Engineer: The target is an MmcB family DNA repair protein from Rhodobacterales, possibly one domain of it: MNNLSLKLQAGQLLARGVCRHLLTHNFTSLEEFTPERGKRVDVMAIGPKGEIWVIECKSGREDFRSDHKWRGYLEWCNRFFWAVDDMFPLELLPEDTGLIIADSYGAEVV

The starting nanobody, numbered sequentially rather than by an antibody scheme, is: QVQLVETGGGLVQPGGSLRLSCTASGFTSKYILMTWYRQAPGKQRELVAVISIGSGDTNYTDSVRGRFTISRDNTKNMVYLQMNSLKPEDTAVYYCNVALDESWGQGTQVTVSS

Co-folded model of the target and the binder:
Amino acid sequence: MNNLSLKLQAGQLLARGVCRHLLTHNFTSLEEFTPERGKRVDVMAIGPKGEIWVIECKSGREDFRSDHKWRGYLEWCNRFFWAVDDMFPLELLPEDTGLIIADSYGAEVV
Amino acid sequence: QVQLVETGGGLVQPGGSLRLSCTASGFTSKYILMTWYRQAPGKQRELVAVISIGSGDTNYTDSVRGRFTISRDNTKNMVYLQMNSLKPEDTAVYYCNVALDESWGQGTQVTVSS
Repeated sequence: MNNLSLKLQAGQLLARGVCRHLLTHNFTSLEEFTPERGKRVDVMAIGPKGEIWVIECKSGREDFRSDHKWRGYLEWCNRFFWAVDDMFPLELLPEDTGLIIADSYGAEVV
Repeated sequence: QVQLVETGGGLVQPGGSLRLSCTASGFTSKYILMTWYRQAPGKQRELVAVISIGSGDTNYTDSVRGRFTISRDNTKNMVYLQMNSLKPEDTAVYYCNVALDESWGQGTQVTVSS
């Protein structure tokens, strides 16, 4: 496996941890879901009362800086979260969005 | 306000099939997902299947994957749930919903029993 493949896996591992955590709260998680043509979200989680959460997984500074489309997701969800690991520079994240700290095993909603 | 009508439930033997229908009316302009949920007695309502109106993407909870198929009529505001290989644990009231809408219909009862 080359280094590009390892970088792509980092975001997938965050999504896996998020999905595992949300399952314990009776959410159904949909990875790489396309709610509209041309717009794919990392995780869309659907709760037992019809809650819709969108979670975008960011593995680092460059991954976050290149994401300019996330505000367009806000109309499709009750809550929007960034999912990052505990080494992520949190000061980069907008203050008016949710935060999840995750690894490959689980997550914590902050 | 969206109004939802579920039909097609009934009593069926294990291994049987049913097709549920959902008619949604009273639309506003922002429907992106249609869903099926179910609720068994004493349990919390759970998602069964989802379909994206814009892309046609579908997904399912693990317990029904491979047995149930969600689909919609592109020319109508109808969504379907084809349920095959039914098991007693599929017994529940089935509800459809339009994402981000607070309204729920009466549901349709599915009972899988010998």

Where do they meet?

Analyst: All structures and outcomes here are computed predictions, not laboratory measurements. The binder's CDR2 lies along the target's Phe33, Thr34 and Pro35. CDR1 reaches target Phe33, Met44, Glu75 and Trp76, while CDR3 meets target Ile52 and the stretch from Trp76 to Asn78. The framework adds contacts around target Asn26, Thr28 and Ile46 to Gly50.

Engineer: With that as the baseline, does Ser52Gly in CDR2 reduce binding?

Analyst: No, predicted binding holds. Ser52 rests against target Phe33 and Pro35 and hydrogen bonds to the backbone of Thr34 and Pro35. Glycine only grazes Phe33 and Pro35, so those bonds seem dispensable. The baseline stays.

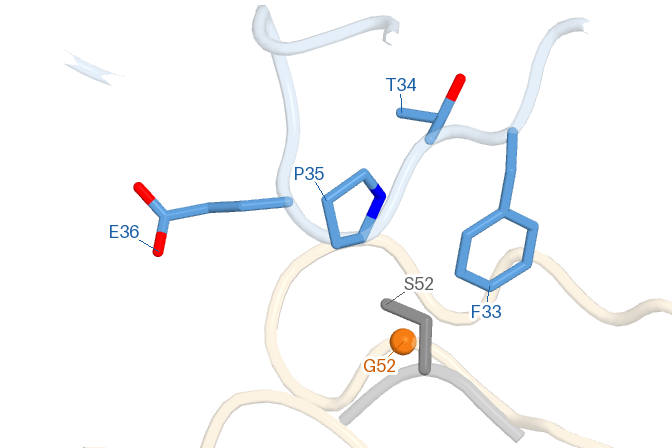
Ser52Gly near target Phe33, Thr34 and Pro35, with the old side chain gray, the new one orange and target residues blue. Dashes in these pictures mark polar contacts in a single prediction; only those that persist from model to model count as bonds in the text.

Engineer: Do Val50Leu and Ser52Arg, both in CDR2, hurt binding?

Analyst: Yes, predicted binding is far worse. Val50 normally touches target Ile46, and Ser52 sits against Phe33 and Pro35. With both enlarged, no reliable pose emerges. Crowding is plausible, but neither replacement can be singled out.

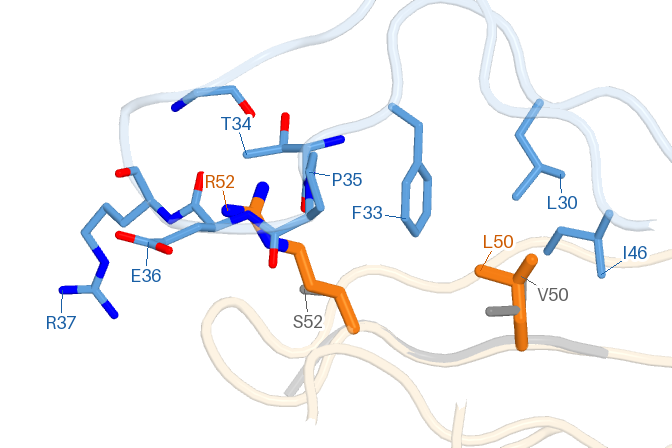
Ser52Arg and Val50Leu laid onto the baseline pose, near target Phe33, Pro35 and Ile46.

Engineer: Characterise the outcome of Val50Ala with Ser52Asn.

Analyst: Greatly impaired binding is predicted. Alanine offers target Ile46 less hydrophobic surface, and asparagine needs more room than serine beside Pro35. Either could matter, but the pose is too uncertain to tell.

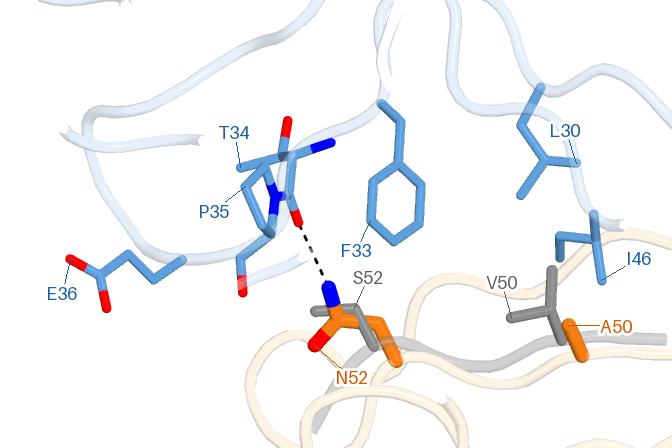
Ser52Asn and Val50Ala near target Phe33, Pro35 and Ile46.

Engineer: Does Asp57Phe in CDR2 reduce binding?

Analyst: Yes, it reduces predicted binding. Asp57 contacts target Phe33 and hydrogen bonds to the Thr34 backbone. Phenylalanine cannot make that bond and leans on target Leu30 instead. Binder Ser52 and Ser55 also lose bonds to the target backbone, and new CDR1 packing apparently does not compensate.

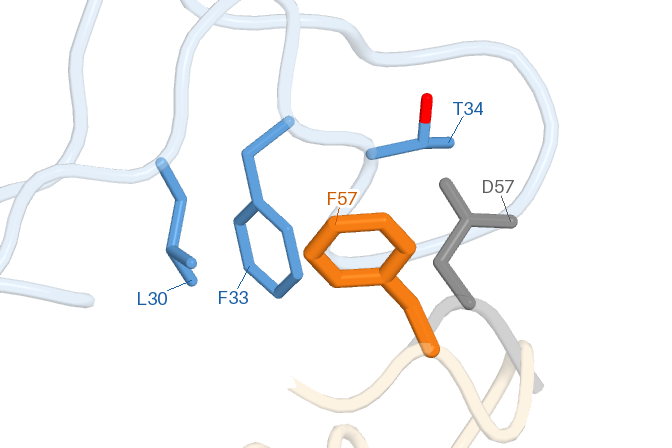
Asp57Phe near target Leu30, Phe33 and Thr34.

Engineer: Do Ser52Ala and Asn59Glu in CDR2 hurt binding?

Analyst: No, predicted binding is essentially unchanged, and neither is kept. Alanine gives up serine's hydrogen bonds but still fits against target Phe33 and Pro35. Glutamate touches target Leu30 as asparagine does. Position 52 again manages without a hydroxyl.

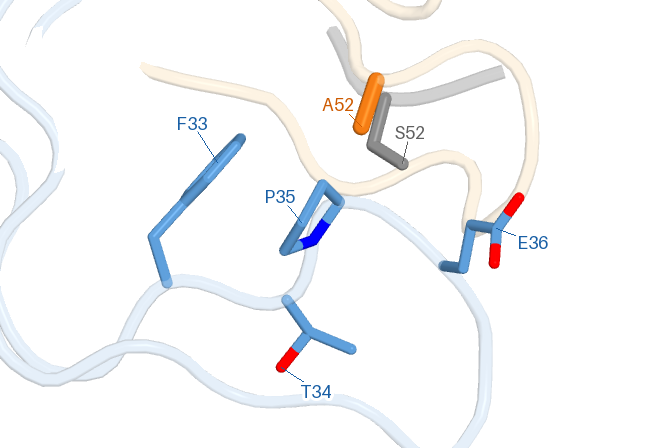
Ser52Ala near target Phe33, Thr34 and Pro35.

Engineer: Characterise the outcome of Ser52Trp.

Analyst: Greatly impaired binding, by prediction. Tryptophan leaves target Pro35 and spreads over Leu30, Phe33, Met44 and Ile46. The binder shifts, its Ser55 loses the bond to target Thr34, and its Ala99 parts from target Ile52. The ring seems too large for serine's place, whatever hydrophobic contact it finds.

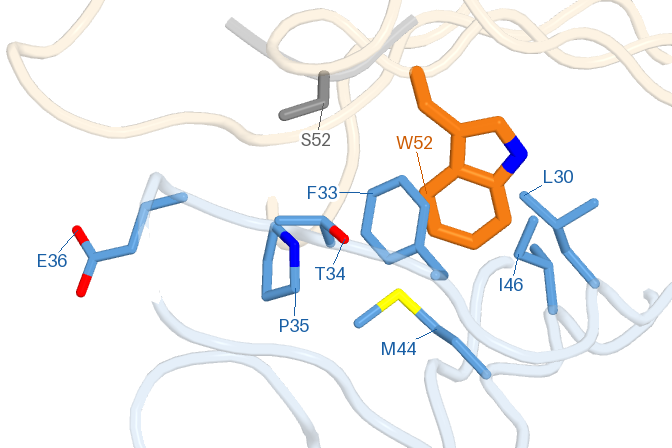
Ser52Trp among target Leu30, Phe33, Met44 and Ile46.

Engineer: Does Asn59Ser reduce binding?

Analyst: No, modelled binding holds, and the baseline is unchanged. Serine touches target Leu30, as asparagine and glutamate do, suggesting that this contact tolerates varied polar side chains.

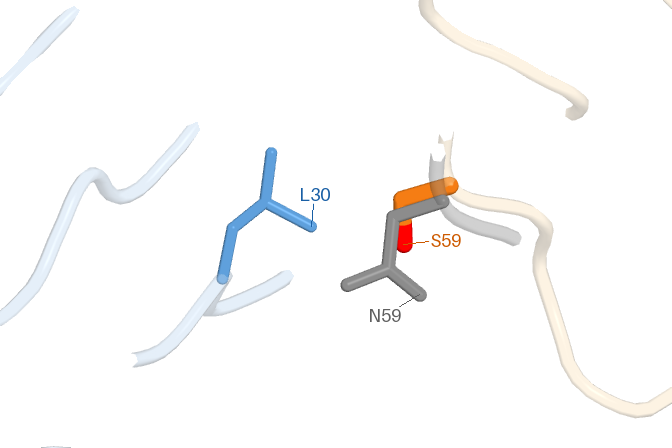
Asn59Ser beside target Leu30.

Engineer: Does Ile32Thr in CDR1, together with Ser52Tyr, hurt binding?

Analyst: Yes, predicted binding suffers badly, and no dependable pose remains. Threonine is less hydrophobic than the isoleucine that lies against target Trp76, while tyrosine brings another large ring beside Pro35. The result echoes tryptophan at 52, though threonine may contribute.

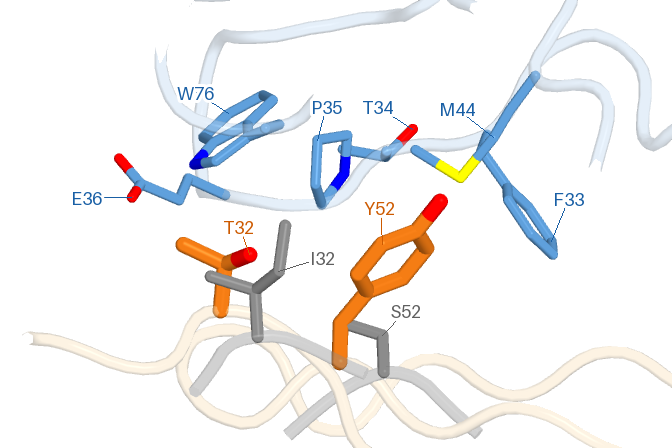
Ser52Tyr and Ile32Thr near target Phe33, Pro35 and Trp76.

Engineer: Characterise the outcome of Ser55Gly with Asp57Leu in CDR2.

Analyst: Impaired binding is predicted. Both original residues hydrogen bond to the target's Thr34 backbone. Glycine makes no lasting contact, and leucine keeps only the contact with Phe33. The pose moves, bringing more CDR1 packing but separating binder Asn59 from target Leu30. Losing both polar anchors probably explains the decline.

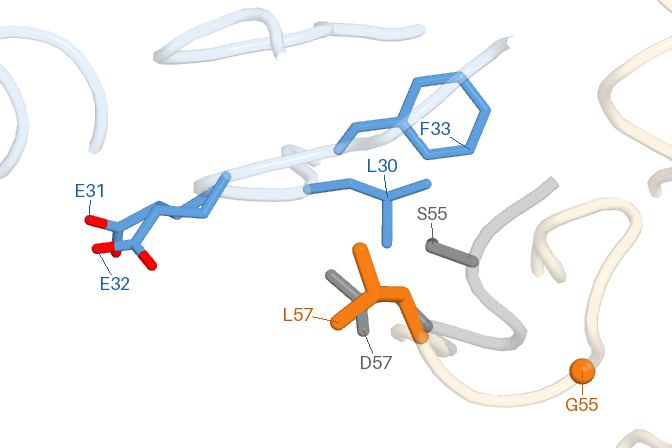
Asp57Leu and Ser55Gly near target Leu30 and Phe33, with the old binder laid onto the new pose.

Engineer: Does Leu100Lys in CDR3 reduce binding?

Analyst: No, predicted binding holds. Leucine nestles against target Ile52, Trp76, Cys77 and Asn78. Lysine leaves Ile52 but stays on Trp76 and Cys77, hydrogen bonds to the Glu75 backbone, and bonds to Asn78 through its own backbone. The exchange looks even, and leucine stays.

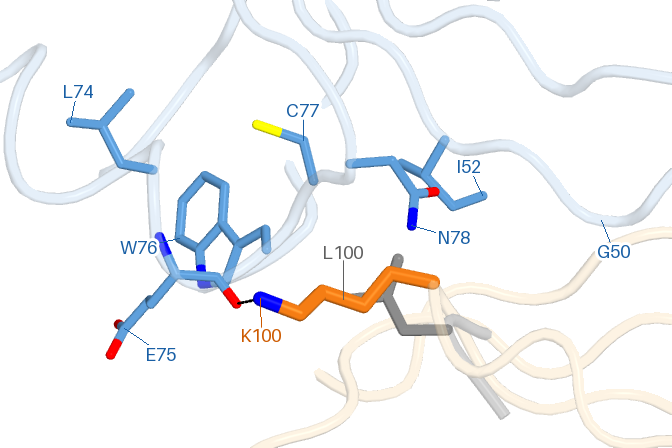
Leu100Lys near target Ile52, Glu75, Trp76 and Asn78.

Engineer: Do Ser52Trp and Asp57Gly hurt binding?

Analyst: Yes, predicted binding falls sharply, with no trustworthy pose. Tryptophan is already damaging alone. Removing the nearby aspartate does not rescue it, and discards a side chain that bonds to target Thr34.

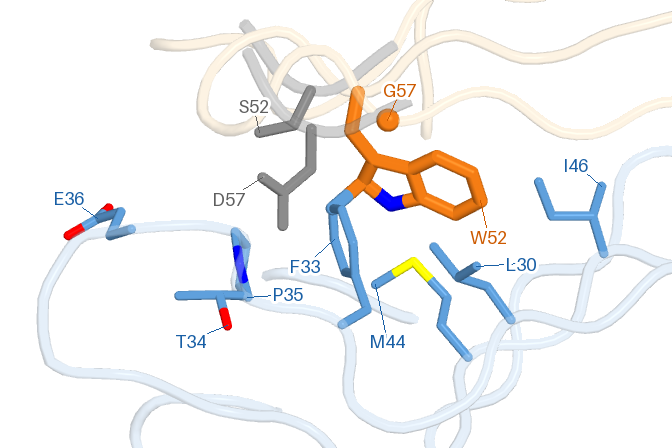
Ser52Trp and Asp57Gly near target Phe33, Thr34 and Pro35.

Engineer: Characterise the outcome of Ser52Asn with Asp57Tyr.

Analyst: Modelled binding is severely impaired, and the binder's placement is uncertain. Two small residues that bond to the target's Thr34 backbone both grow. That may crowd the loop, though their separate effects are unknown.

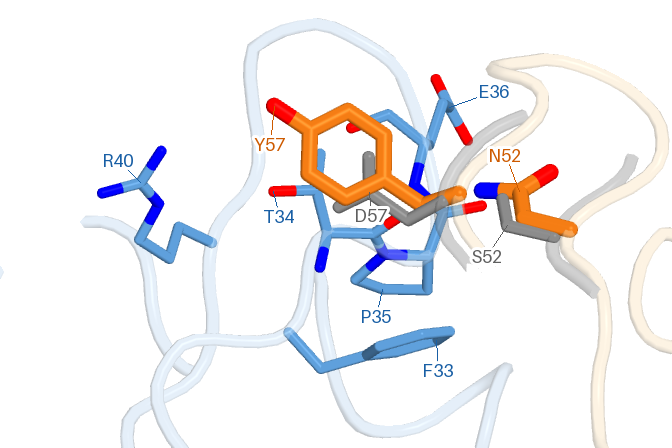
Ser52Asn and Asp57Tyr laid onto the baseline pose, near target Phe33, Thr34 and Pro35.

Engineer: Does Ser52Arg with Asp57Glu reduce binding?

Analyst: Yes, predicted binding drops steeply, again without a credible pose. Glutamate preserves aspartate's charge, whereas arginine puts a long, charged chain against target Phe33 and Pro35. Arginine is the likelier cause, but it is not isolated here.

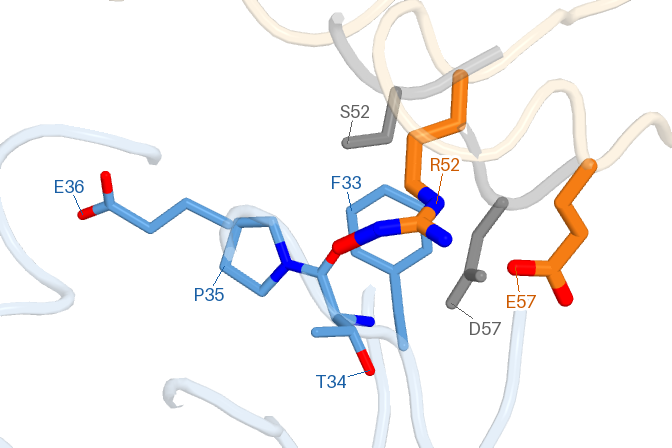
Ser52Arg and Asp57Glu near target Phe33, Thr34 and Pro35.

Engineer: Does Asp57Glu with Ala99Gly in CDR3 hurt binding?

Analyst: No, it helps predicted binding, and both replacements enter the baseline. Glutamate keeps the contact with target Phe33 but lacks the Thr34 bond here. Glycine only brushes target Gly50 and Ile52, where alanine sits against Ile52. Meanwhile binder Leu33 gains target Ile46 and Ile52, and binder Ile32 gains Met44. Closer CDR1 packing may explain the gain, but neither replacement can take sole credit.

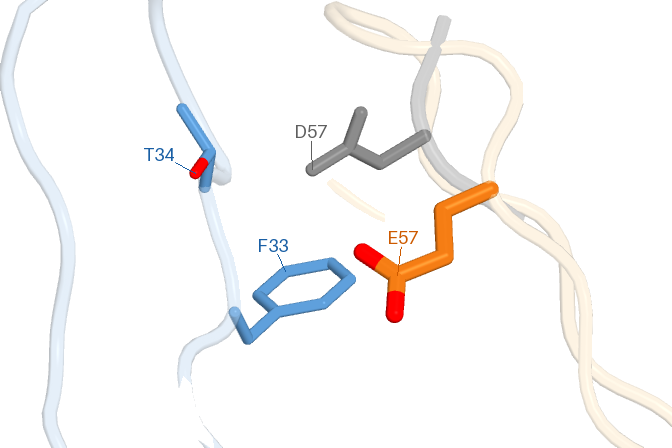
Asp57Glu beside target Phe33 and Thr34.

Engineer: Characterise the outcome of Lys30Met in CDR1 with Ser52Leu.

Analyst: Greatly impaired binding is predicted. Lys30, initially salt bridged to target Glu75, hardly reaches it in this baseline, and methionine finds no steady partner. Leu52 adds target Leu30 to its Phe33 contact, but binder Leu33 loses Phe33 and Met44, and binder Ile32 loses Pro35. Bulk at 52 is again the suspect, perhaps displacing CDR1.

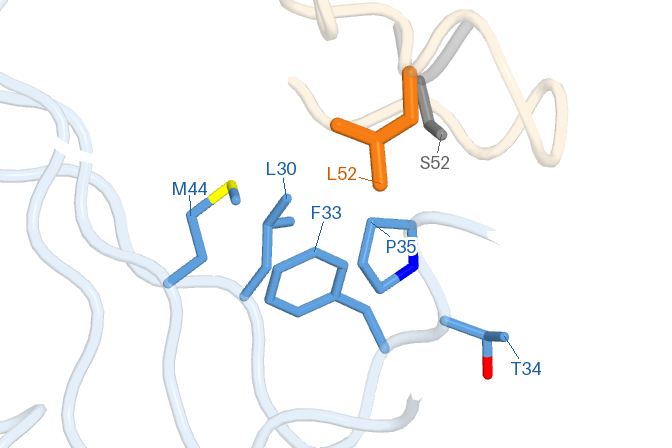
Ser52Leu near target Leu30, Phe33, Pro35 and Met44.

Engineer: Does Leu100Phe reduce binding?

Analyst: No, computed binding holds, so the baseline stands. Leucine now touches target Ile52 and Cys77. Phenylalanine lies against Trp76 and Cys77, and its backbone hydrogen bonds to target Gly50 and Asn78. Binder Ile32 loses target Met44, and the changes bring no net advantage.

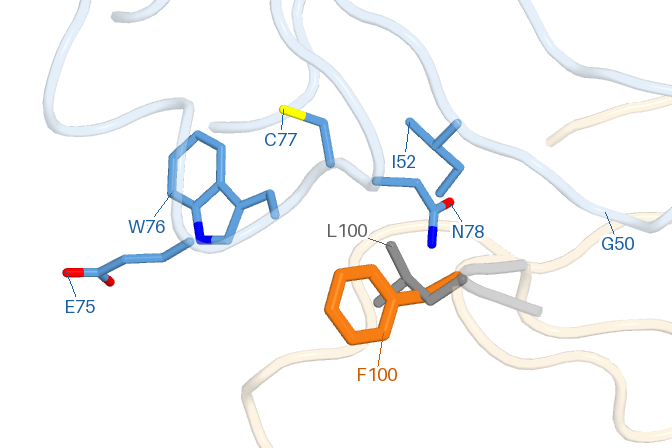
Leu100Phe near target Gly50, Trp76, Cys77 and Asn78.

Engineer: Do Leu33Tyr in CDR1 and Gly54Gln in CDR2 hurt binding?

Analyst: Yes, they hurt predicted binding. Leu33 sits among target Phe33, Met44, Ile46 and Ile52. Tyrosine loses Ile46 but reaches Pro35 and Trp76, bonding to the latter's backbone. Glutamine meets target Glu36, where glycine only skims the loop. Binder Ile32 loses target Pro35 and Met44, and binder Trp104 loses Lys49. Tyrosine may unsettle this hydrophobic cluster, although glutamine could share the blame.

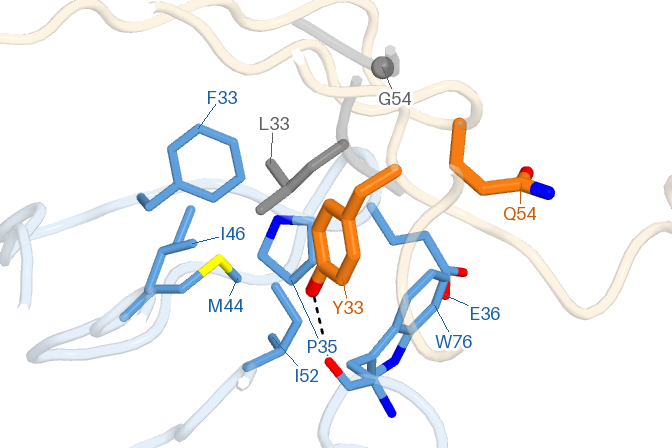
Leu33Tyr and Gly54Gln near target Phe33, Glu36, Ile46 and Trp76.

Engineer: Characterise the outcome of Leu100Gly.

Analyst: Improved binding is predicted, and glycine joins the baseline. Leucine's contacts with target Ile52 and Cys77 give way to backbone hydrogen bonds with Gly50 and Asn78. Binder Ile32 trades target Met44 for Glu36, Ser55 also reaches Glu36, and Ser52 regains Pro35. Phenylalanine makes the same backbone bonds without a gain, so they cannot be the whole explanation. Having no side chain may let the loop settle more comfortably.

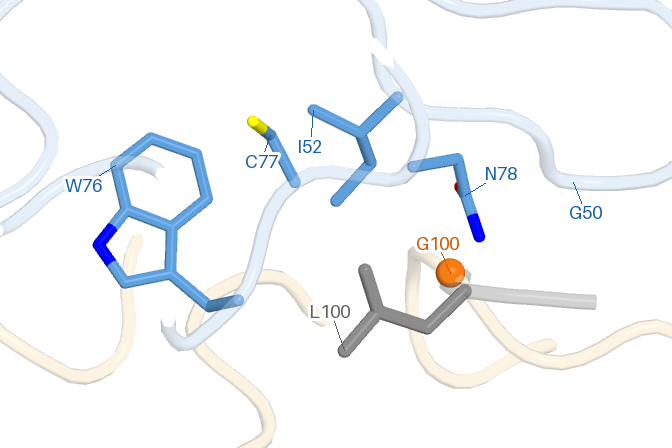
Leu100Gly near target Gly50, Ile52, Cys77 and Asn78.

Engineer: Does Gly54Arg with Glu102Ser in CDR3 reduce binding?

Analyst: No, predicted binding holds, and neither is adopted. Arginine forms a salt bridge with target Glu36, which glycine scarcely touches. Serine removes a negative charge near target Glu51 but also loses glutamate's contact with Lys49. The charges look better matched, and the contacts leave the lack of gain unexplained.

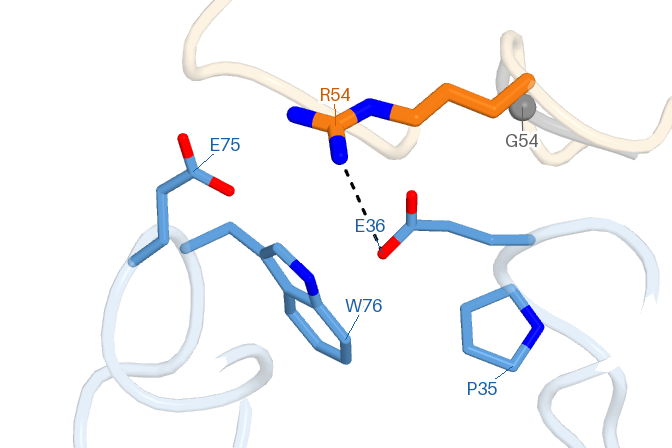
Gly54Arg near target Pro35 and Glu36.

Engineer: Which design is best overall?

Analyst: The one carrying Asp57Glu, Ala99Gly and Leu100Gly. Its predicted binding is far better than the start's, and its interface is modelled with confidence. In it, Glu57 hydrogen bonds to target Thr34, including its backbone.

Its sequence is: QVQLVETGGGLVQPGGSLRLSCTASGFTSKYILMTWYRQAPGKQRELVAVISIGSGETNYTDSVRGRFTISRDNTKNMVYLQMNSLKPEDTAVYYCNVGGDESWGQGTQVTVSS

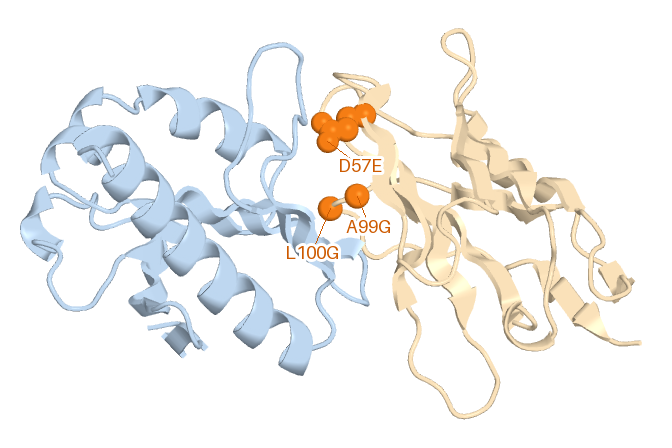
The final complex, with the target pale blue, the binder pale orange and side chains that differ from the start as orange spheres.

Engineer: What does this target want from a binder?

Analyst: The predictions favor a close fit over added bulk. The binder's Ile32, Leu33, Leu47 and Val50 provide hydrophobic contact with target Phe33, Pro35, Ile46, Ile52 and Trp76. Framework Tyr37 and Gln44 bond to target Gly47 and Asn26, though no replacement tests them.

Binder position 52 should stay small, as serine, alanine or glycine. Every design with something larger there fares far worse, although only tryptophan is tried alone. Along target Thr34, the predictions favor hydrogen bonding side chains, with serine at binder position 55 and an acid at 57. Position 59 accepts several polar residues.

In CDR3 they favor glycine at 100, with its backbone bonding to target Gly50 and Asn78, alongside glycine at 99, whose benefit is seen only together with Glu57. The things to avoid are bulk at 52, hydrophobic replacements at 57 and, less certainly, tyrosine at 33.